Researcher: A phenylalanine in a helical stretch of the target stands out at this site, with the starting minibinder's second and third helices gathered around it. The target is a Maribacter outer membrane protein with a beta-barrel domain.

Target sequence: MKQKLILFLTIINMGFLTHAQDEKLSVTVAYPLSVGDNFLANDNGIVDAGLQFRFLESSAFNFGLTANVGFFASSDNLGQFTIKNNVLLLQPRAYGEVNAETLNGFRPFFGLGYTIVNSSTKFNSDQTPDRSDSTGAINLNLGAAYDITNDLFAFVSYDYLNVSRDNPNQNNSFFETANVLKIGVGLRF

Starting binder: ELKEELKKFLERLKESVAKDYPDLLEVFSDFIDDYFENYPDFDDDFFIYFSAIQKFIFKYRKAQ

Computed backbone of the complex, before any changes:
């Protein structure tokens, strides 16, 4: 178990280092904000971290893959109860961006992918068990980055999540959708 | 079984917050009954359980 994790992390680090000189890789960190009336509405964004890998580059567009991990949490007092909710989002996507030279360092981008939603609820009582589970969602991502330097950029983005069910006879978008705004910075390697 | 856990949760809330929000607890109890009557296959779906709790908290925050 630990040897497999160490090997995986080592391979990731080697791949990261071999690509950093070509500026095909980016790492990002962002503050995520839940918006709208949905299952994330009560949760405070903690942090979002991301990797971007651009492997198809042209004079107008760049294409690649992104992956993000986002953390949200809340704590609510309901009289004598405290309810703690946590949400972890794991978001692999195919993405595209306008090449920075086309718009003088301004890079509109878009992505389509999947989000694994891990949700958990904890109570401050032994009478109600703590629970957690994962489900999946379709993810649409839109945003724009602005180059501060050759390697450093700022960005804003919007994530739309749709949690599909096998029986779509539900009439409540609160259970099925989420909207996340992100504001952050990134480094290209 | 998650329907029954939500109903137990609401009964405990009645002891804690009922003086301030009796109509909210009644509306949410009716929502739980109606939802699981229409979607009985989701009684073991934790995401629905989580979302129902989140919807209650969302309405509770608005009522304050």
């Amino acid at each position: 178990m630990k040897q497999k994790l160490i090997l995986f992390l080592t391979i990731i680090n080697m791949g990261f280092l071999t690509h950093a000189q070509d500026e095909k890789l980016s790492v990002t960190v962002a503050y995520p904000l839940s918006v709208g009336d949905n299952f994330l509405a009560n949760d405070n964004g903690i942090v979002d971290a991301g990797l971007q890998f651009r492997f198809l580059e042209s004079s107008a567009f760049n294409f690649g893959l992104t992956a993000n991990v986002g953390f949200f949490a809340s704590s609510d007092n309901l009289g004598q109860f405290t309810i703690k909710n946590n949400v972890l989002l794991l978001q692999p996507r195919a993405y595209g961006e306008v090449n920075a030279e086309t718009l003088n360092g301004f890079r509109p981008f878009f992505g389509l992918g999947y989000t694994i939603v891990n949700s958990s609820t904890k109570f401050n009582s032994d009478q109600t068990p703590d629970r957690s589970d994962s489900t999946g969602a379709i993810n649409l991502n839109l945003g724009a980055a602005y180059d501060i330097t050759n390697d450093l950029f700022a960005f804003v983005s919007y994530d739309y999540l749709n949690v599909s069910r096998d029986n779509p006879n539900q009439n409540n978008s609160f259970f099925e959708t989420a909207n996340v705004l992100k504001i952050g910075v990134g480094l290209r390697f | 079984e998650l329907k029954e856990e939500l109903k137990k949760f609401l009964e405990r809330l009645k002891e804690s917050v009922a003086k301030d929000y009796p109509d909210l607890l009644e509306v949410f109890s009716d929502f739980i009954d109606d939802y699981f009557e229409n979607y009985p296959d989701f009684d073991d779906d934790f995401f629905i359980y989580f979302s129902a709790i989140q919807k209650f908290i969302f309405k509770y925050r608005k009522a304050q």

Modeller: That residue is the target's Phe175. All structures here, and all verdicts on binding, are computed rather than measured. Each step makes one or more swaps in the parent, the best binder so far, and is compared with it.

Researcher: What does Phe46Leu do in helix 3?

Modeller: It is predicted to impair binding severely. Phe46 lies against target Ser119, Ser120, Arg131, Ser132 and Asp133, and with leucine the binder cannot be placed reliably. In this parent, a smaller hydrophobic side chain may cover that polar patch poorly.

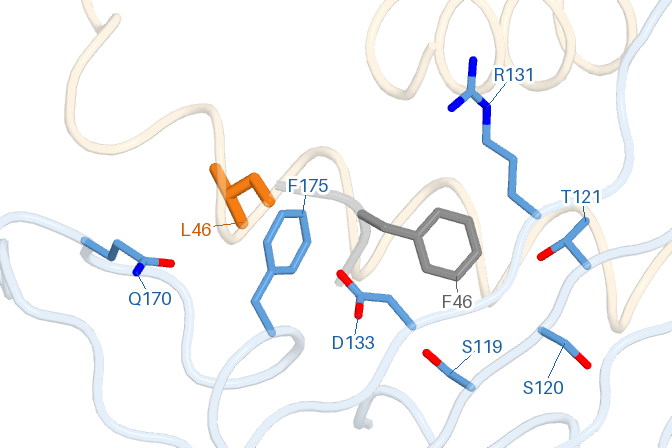
Phe46Leu is overlaid on the parent's pose near target Ser119, Arg131 and Asp133, with the old side chain gray, the new one orange and target residues blue. The close-ups each come from a single predicted structure, whose polar contacts are dashed; only those that persist from model to model count as bonds in the text.

Researcher: And Lys55Ile, further along that helix?

Modeller: The predicted effect is strongly negative. Lys55 rests against target Phe174 and Phe175, while the variant has no dependable pose. Lysine's long, flexible stem may follow those rings better than a short, branched side chain.

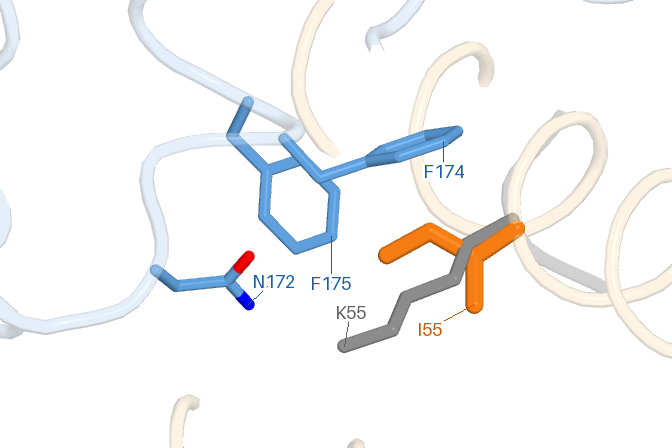
Lys55Ile is shown with target Asn172, Phe174 and Phe175.

Researcher: What about its neighbour, with Gln54Ala?

Modeller: That is expected to reduce affinity greatly. Gln54 hydrogen-bonds to target Asn42, Asp43, Asn85 and the backbone of Phe39. Alanine's side chain cannot make such bonds, which probably explains why no convincing complex emerges.

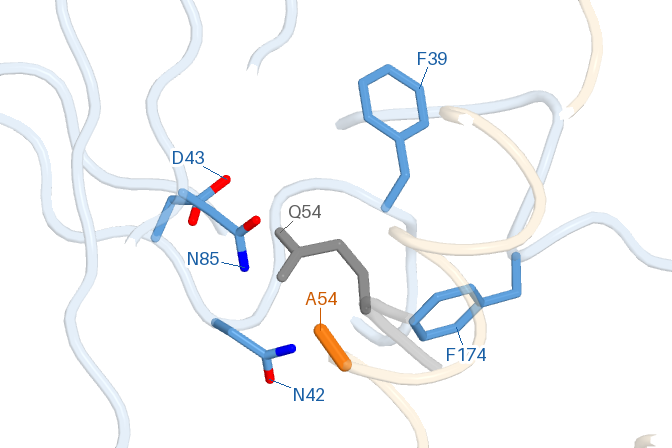
Gln54Ala is overlaid on the parent's pose beside target Phe39, Asn42, Asp43 and Asn85.

Researcher: How do Asp45Gln and Arg61Asn fare together?

Modeller: They are predicted to impair binding badly. Asp45, in the loop before helix 3, forms a salt bridge with target Arg165, and Arg61, late in that helix, forms one with target Asp76. With both charges removed the pose is uncertain, and neither swap can be blamed alone.

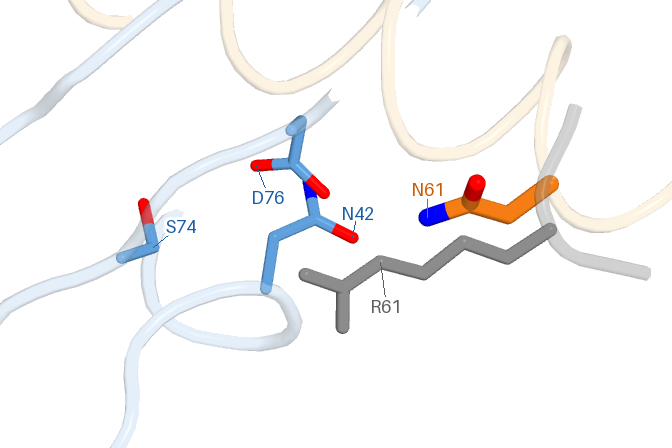
Arg61Asn appears with target Asn42, Ser74 and Asp76.

Researcher: What happens with Phe46Glu and Tyr60Phe?

Modeller: The predicted effect on this parent is strongly negative. A charge replaces the ring lying along target Arg131 to Asp133, and the helix 3 ring touching target Leu78 loses its hydroxyl. There is no trustworthy pose to show which matters.

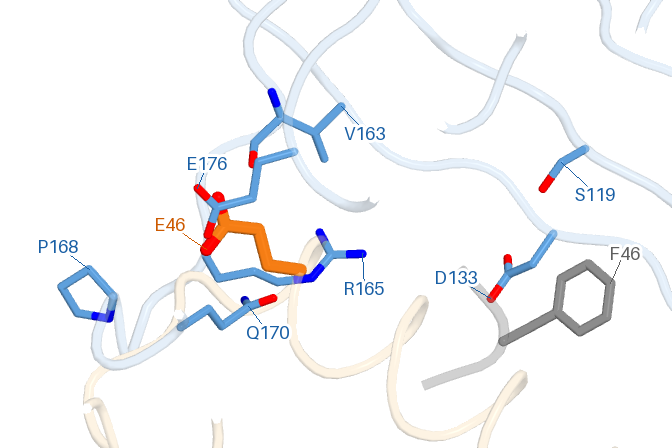
Phe46Glu is overlaid on the parent's pose near target Ser119, Asp133 and Arg165.

Researcher: And Phe50Asp, also in helix 3?

Modeller: It is predicted to improve binding, and becomes the parent. Phe50 sits against target Asn85, Val87, Ser119 and Ser120, whereas aspartate only grazes Ser119 and Thr121. Elsewhere, binder Phe9 gains contact with target Phe81 and Thr128, while binder Phe31 leaves target Phe175. Removing a bulky ring from a largely polar patch may let the binder settle differently.

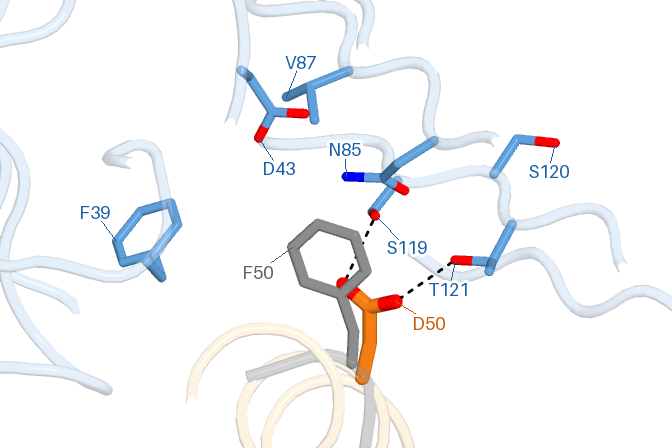
Phe50Asp is shown with target Asn85, Val87, Ser119 and Thr121.

Researcher: With Asp50 in place, what does Phe58Leu do?

Modeller: Expect it to reduce affinity sharply. On helix 3, Phe58 meets target Asp37, Ala41 and Phe174, and leucine leaves the binding position unresolved. The ring's reach and flat face may both be needed there.

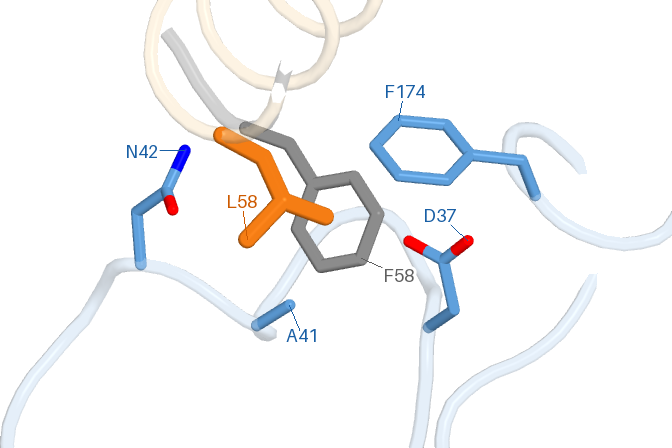
Phe58Leu appears beside target Asp37, Ala41 and Phe174.

Researcher: What about Phe46Glu and Tyr60Phe on this parent?

Modeller: Here the predicted effect is positive, and both are carried forward. Glu46 trades the ring's contacts with target Arg131 and Asp133 for a salt bridge to Arg131, while Phe60 still touches target Leu78. Binder Asp41 also gains a backbone hydrogen bond to target Asn167. The credit cannot be divided, but the pair's benefit depends on Phe50Asp, the only difference from its earlier setting.

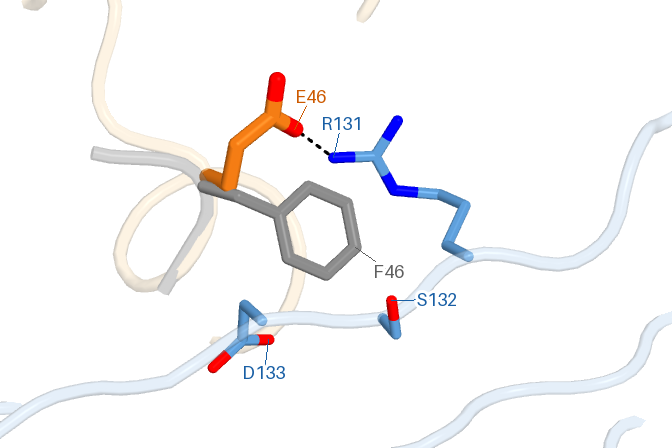
Phe46Glu is shown with target Arg131, Ser132 and Asp133.

Researcher: How does Leu13Ile fare in helix 1?

Modeller: It is predicted to impair binding. Leucine touches target Phe81 and Ile83; isoleucine keeps Phe81 but exchanges Ile83 for Leu78. Branching next to the backbone may suit this hydrophobic patch, or the helix itself, less well.

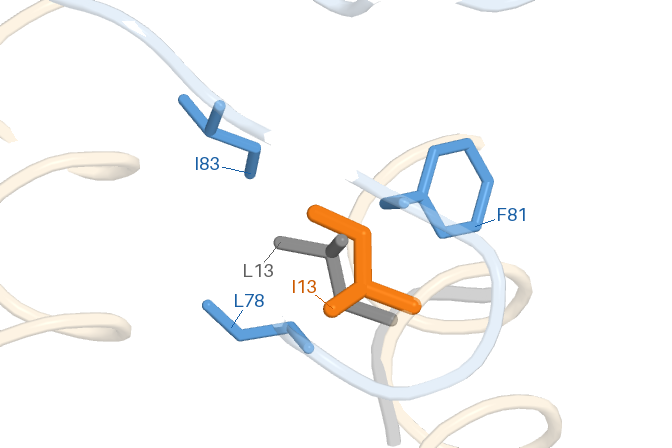
Leu13Ile appears among target Leu78, Phe81 and Ile83.

Researcher: And the step combining Asp45Ala with Lys55Met?

Modeller: The predicted effect is strongly negative. Ala45 gives up the salt bridge to target Arg165, and binder Asp41 loses its bond to target Asn167. Met55 keeps lysine's contact with target Phe174 and adds Phe175. The loosened loop is a plausible cause, though neither swap is isolated.

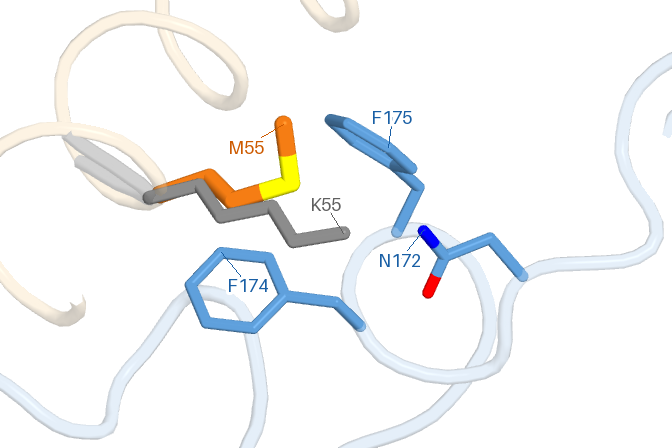
Lys55Met is shown beside target Asn172, Phe174 and Phe175.

Researcher: What comes of Phe9Tyr with Phe56Ile?

Modeller: They are expected to reduce affinity greatly. Phe9, in helix 1, nestles against target Phe81, Phe123 and Thr128, and Phe56, in helix 3, meets target Leu78. The added hydroxyl or the lost ring could disturb that packing, but the variant's placement is too uncertain to tell.

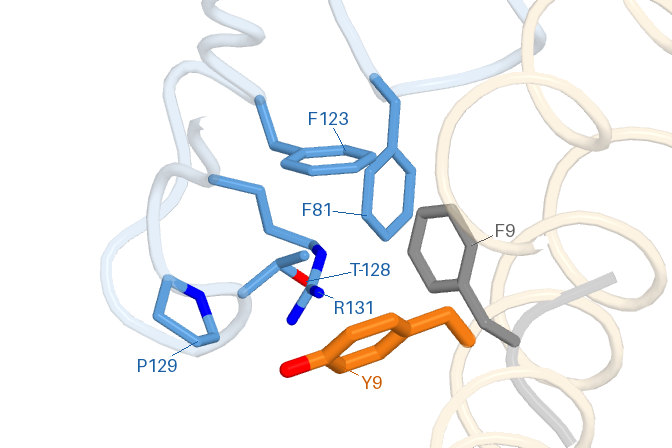
Phe9Tyr appears with target Phe81, Phe123 and Thr128.

Researcher: And Tyr39Phe with Phe58Leu?

Modeller: This pair is predicted to impair binding severely, and yields no reliable complex. The loop residue Tyr39 hydrogen-bonds to target Asn172, and phenylalanine lacks its hydroxyl. Phe58Leu, already damaging alone, again removes the ring beside target Phe174 and could be sufficient.

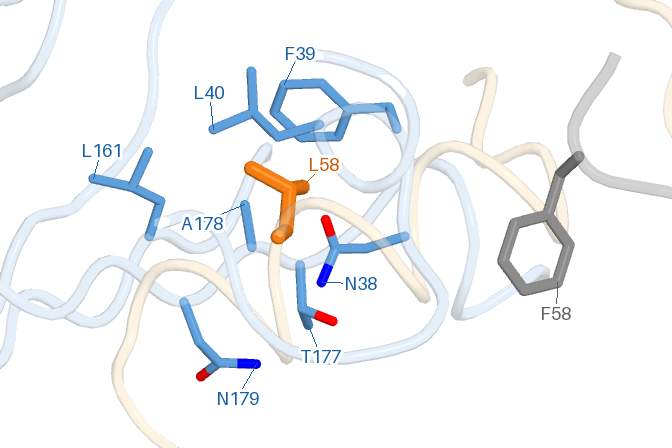
Phe58Leu is overlaid on the parent's pose, with target Asn38, Phe39 and Leu40 drawn.

Researcher: What does Ser51Leu do in helix 3?

Modeller: Its predicted effect is negative. Serine only brushes target Phe39, Phe174 and Phe175. Leucine presses against Phe39 and Phe175, but binder Phe47 loses contact with target Phe39 and Val163. The extra bulk seems to come at a neighbour's expense.

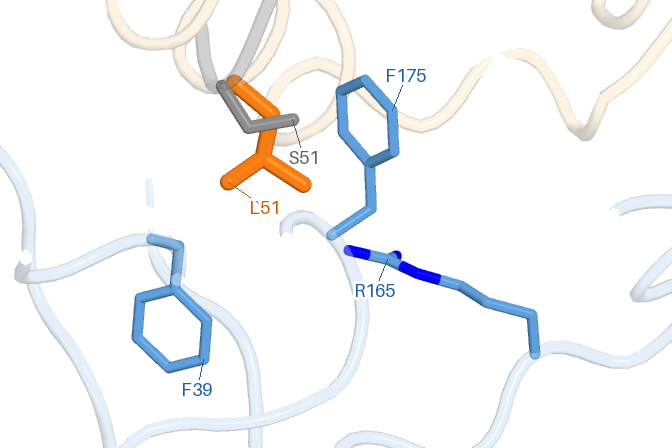
Ser51Leu is shown with target Phe39, Arg165 and Phe175.

Researcher: And Val17Ala in helix 1?

Modeller: It is expected to reduce affinity substantially. Valine touches target Leu78, as do binder Phe56, Ile57 and Phe60, and the alanine variant finds no clear pose. The smaller side chain may leave a gap in that hydrophobic cluster.

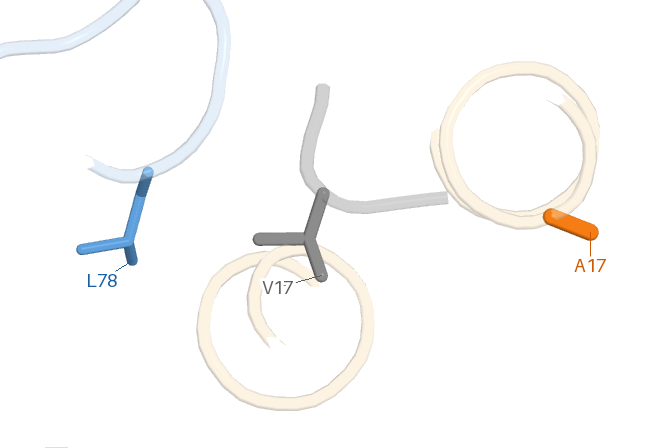
Val17Ala is overlaid on the parent's pose beside target Leu78.

Researcher: How about Phe60Tyr with Arg61Lys?

Modeller: Together they are predicted to impair binding. Tyr60 still meets target Leu78, and Lys61 keeps the salt bridge to target Asp76, but arginine's packing and hydrogen bond with target Asn42 disappear. Charge alone may not replace arginine, although the restored hydroxyl could contribute too.

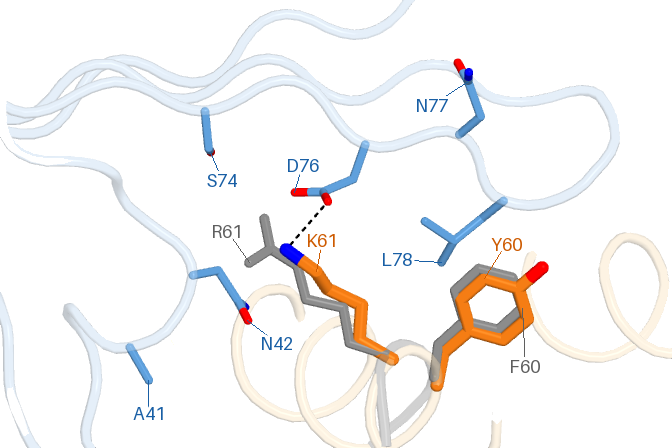
Arg61Lys and Phe60Tyr appear with target Asn42, Asp76 and Leu78.

Researcher: What about Tyr21Asn, in the loop after helix 1?

Modeller: The predicted effect is strongly negative, with no credible pose. Tyr21 has no consistent contact with the target, so the interface does not explain this. Its ring might support the binder's own fold.

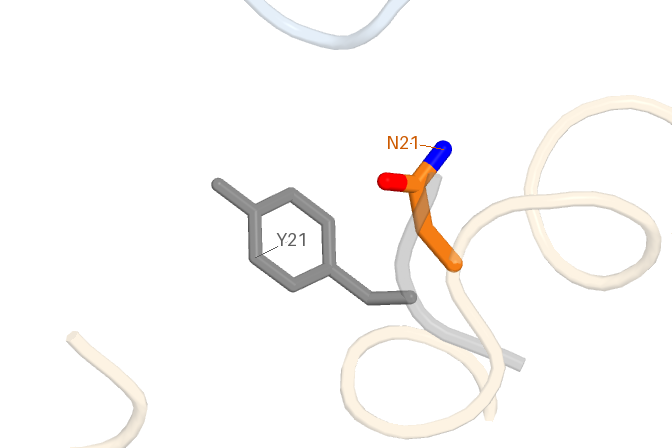
Tyr21Asn is overlaid on the parent's pose, with no target residue near enough to draw.

Researcher: And Phe47Trp with Gln54Leu?

Modeller: They are expected to reduce affinity sharply. Phe47, early in helix 3, fits among target Phe39, Asp133, Thr135, Val163 and Phe175, while Gln54 hydrogen-bonds to target Asn42. Tryptophan may be too large, and leucine lacks the amide, but the pose is unresolved and their effects cannot be separated.

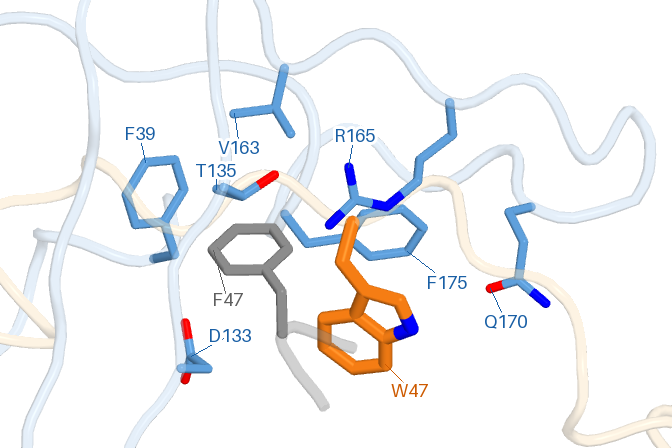
Phe47Trp is overlaid on the parent's pose among target Phe39, Thr135, Val163 and Phe175.

Researcher: Which design comes out best overall?

Modeller: The one carrying Phe46Glu, Phe50Asp and Tyr60Phe. It is predicted to bind far better than the start, and its interface is modelled with confidence.

Final binder: ELKEELKKFLERLKESVAKDYPDLLEVFSDFIDDYFENYPDFDDDEFIYDSAIQKFIFKFRKAQ

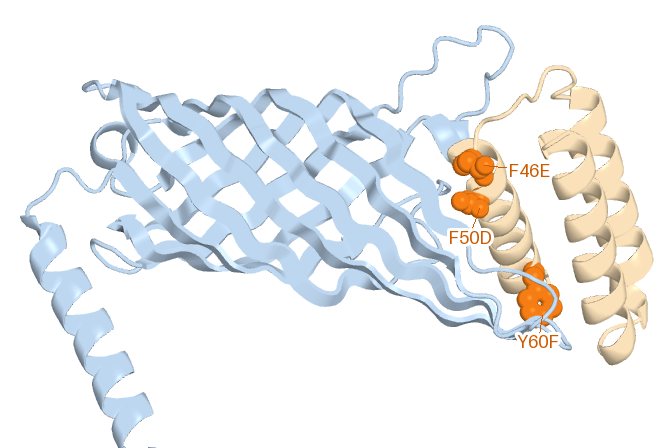
The whole final complex shows the target in pale blue and the binder in pale orange, with Glu46, Asp50 and Phe60 as orange spheres.

Researcher: So what does this target want from a binder?

Modeller: The predictions favor hydrophobic cover over target Leu78, Phe81, Ile83 and Phe123, supplied by binder Phe9, Leu13, Val17, Phe56, Ile57 and Phe60. Around target Phe174 and Phe175, they favor phenylalanine at binder positions 47 and 58, lysine's long stem at 55, and a small residue at 51.

Among the binder's polar residues, they favor Gln54 for hydrogen bonding to target Asn42, Arg61 opposite target Asp76, and Asp45 opposite target Arg165. Aspartate is preferred to phenylalanine at 50, and in the final model it joins Glu46 in pairing with target Arg131. Glu46, judged only alongside Phe60, is favored only once Asp50 is present.

They argue against shrinking Val17, Gln54 or Phe58, putting isoleucine at 13 or 55, adding bulk at 51, or treating Tyr21 as dispensable because it lies off the interface. Removing the charges at 45 and 61 also looks unfavorable, though that evidence comes only from paired swaps.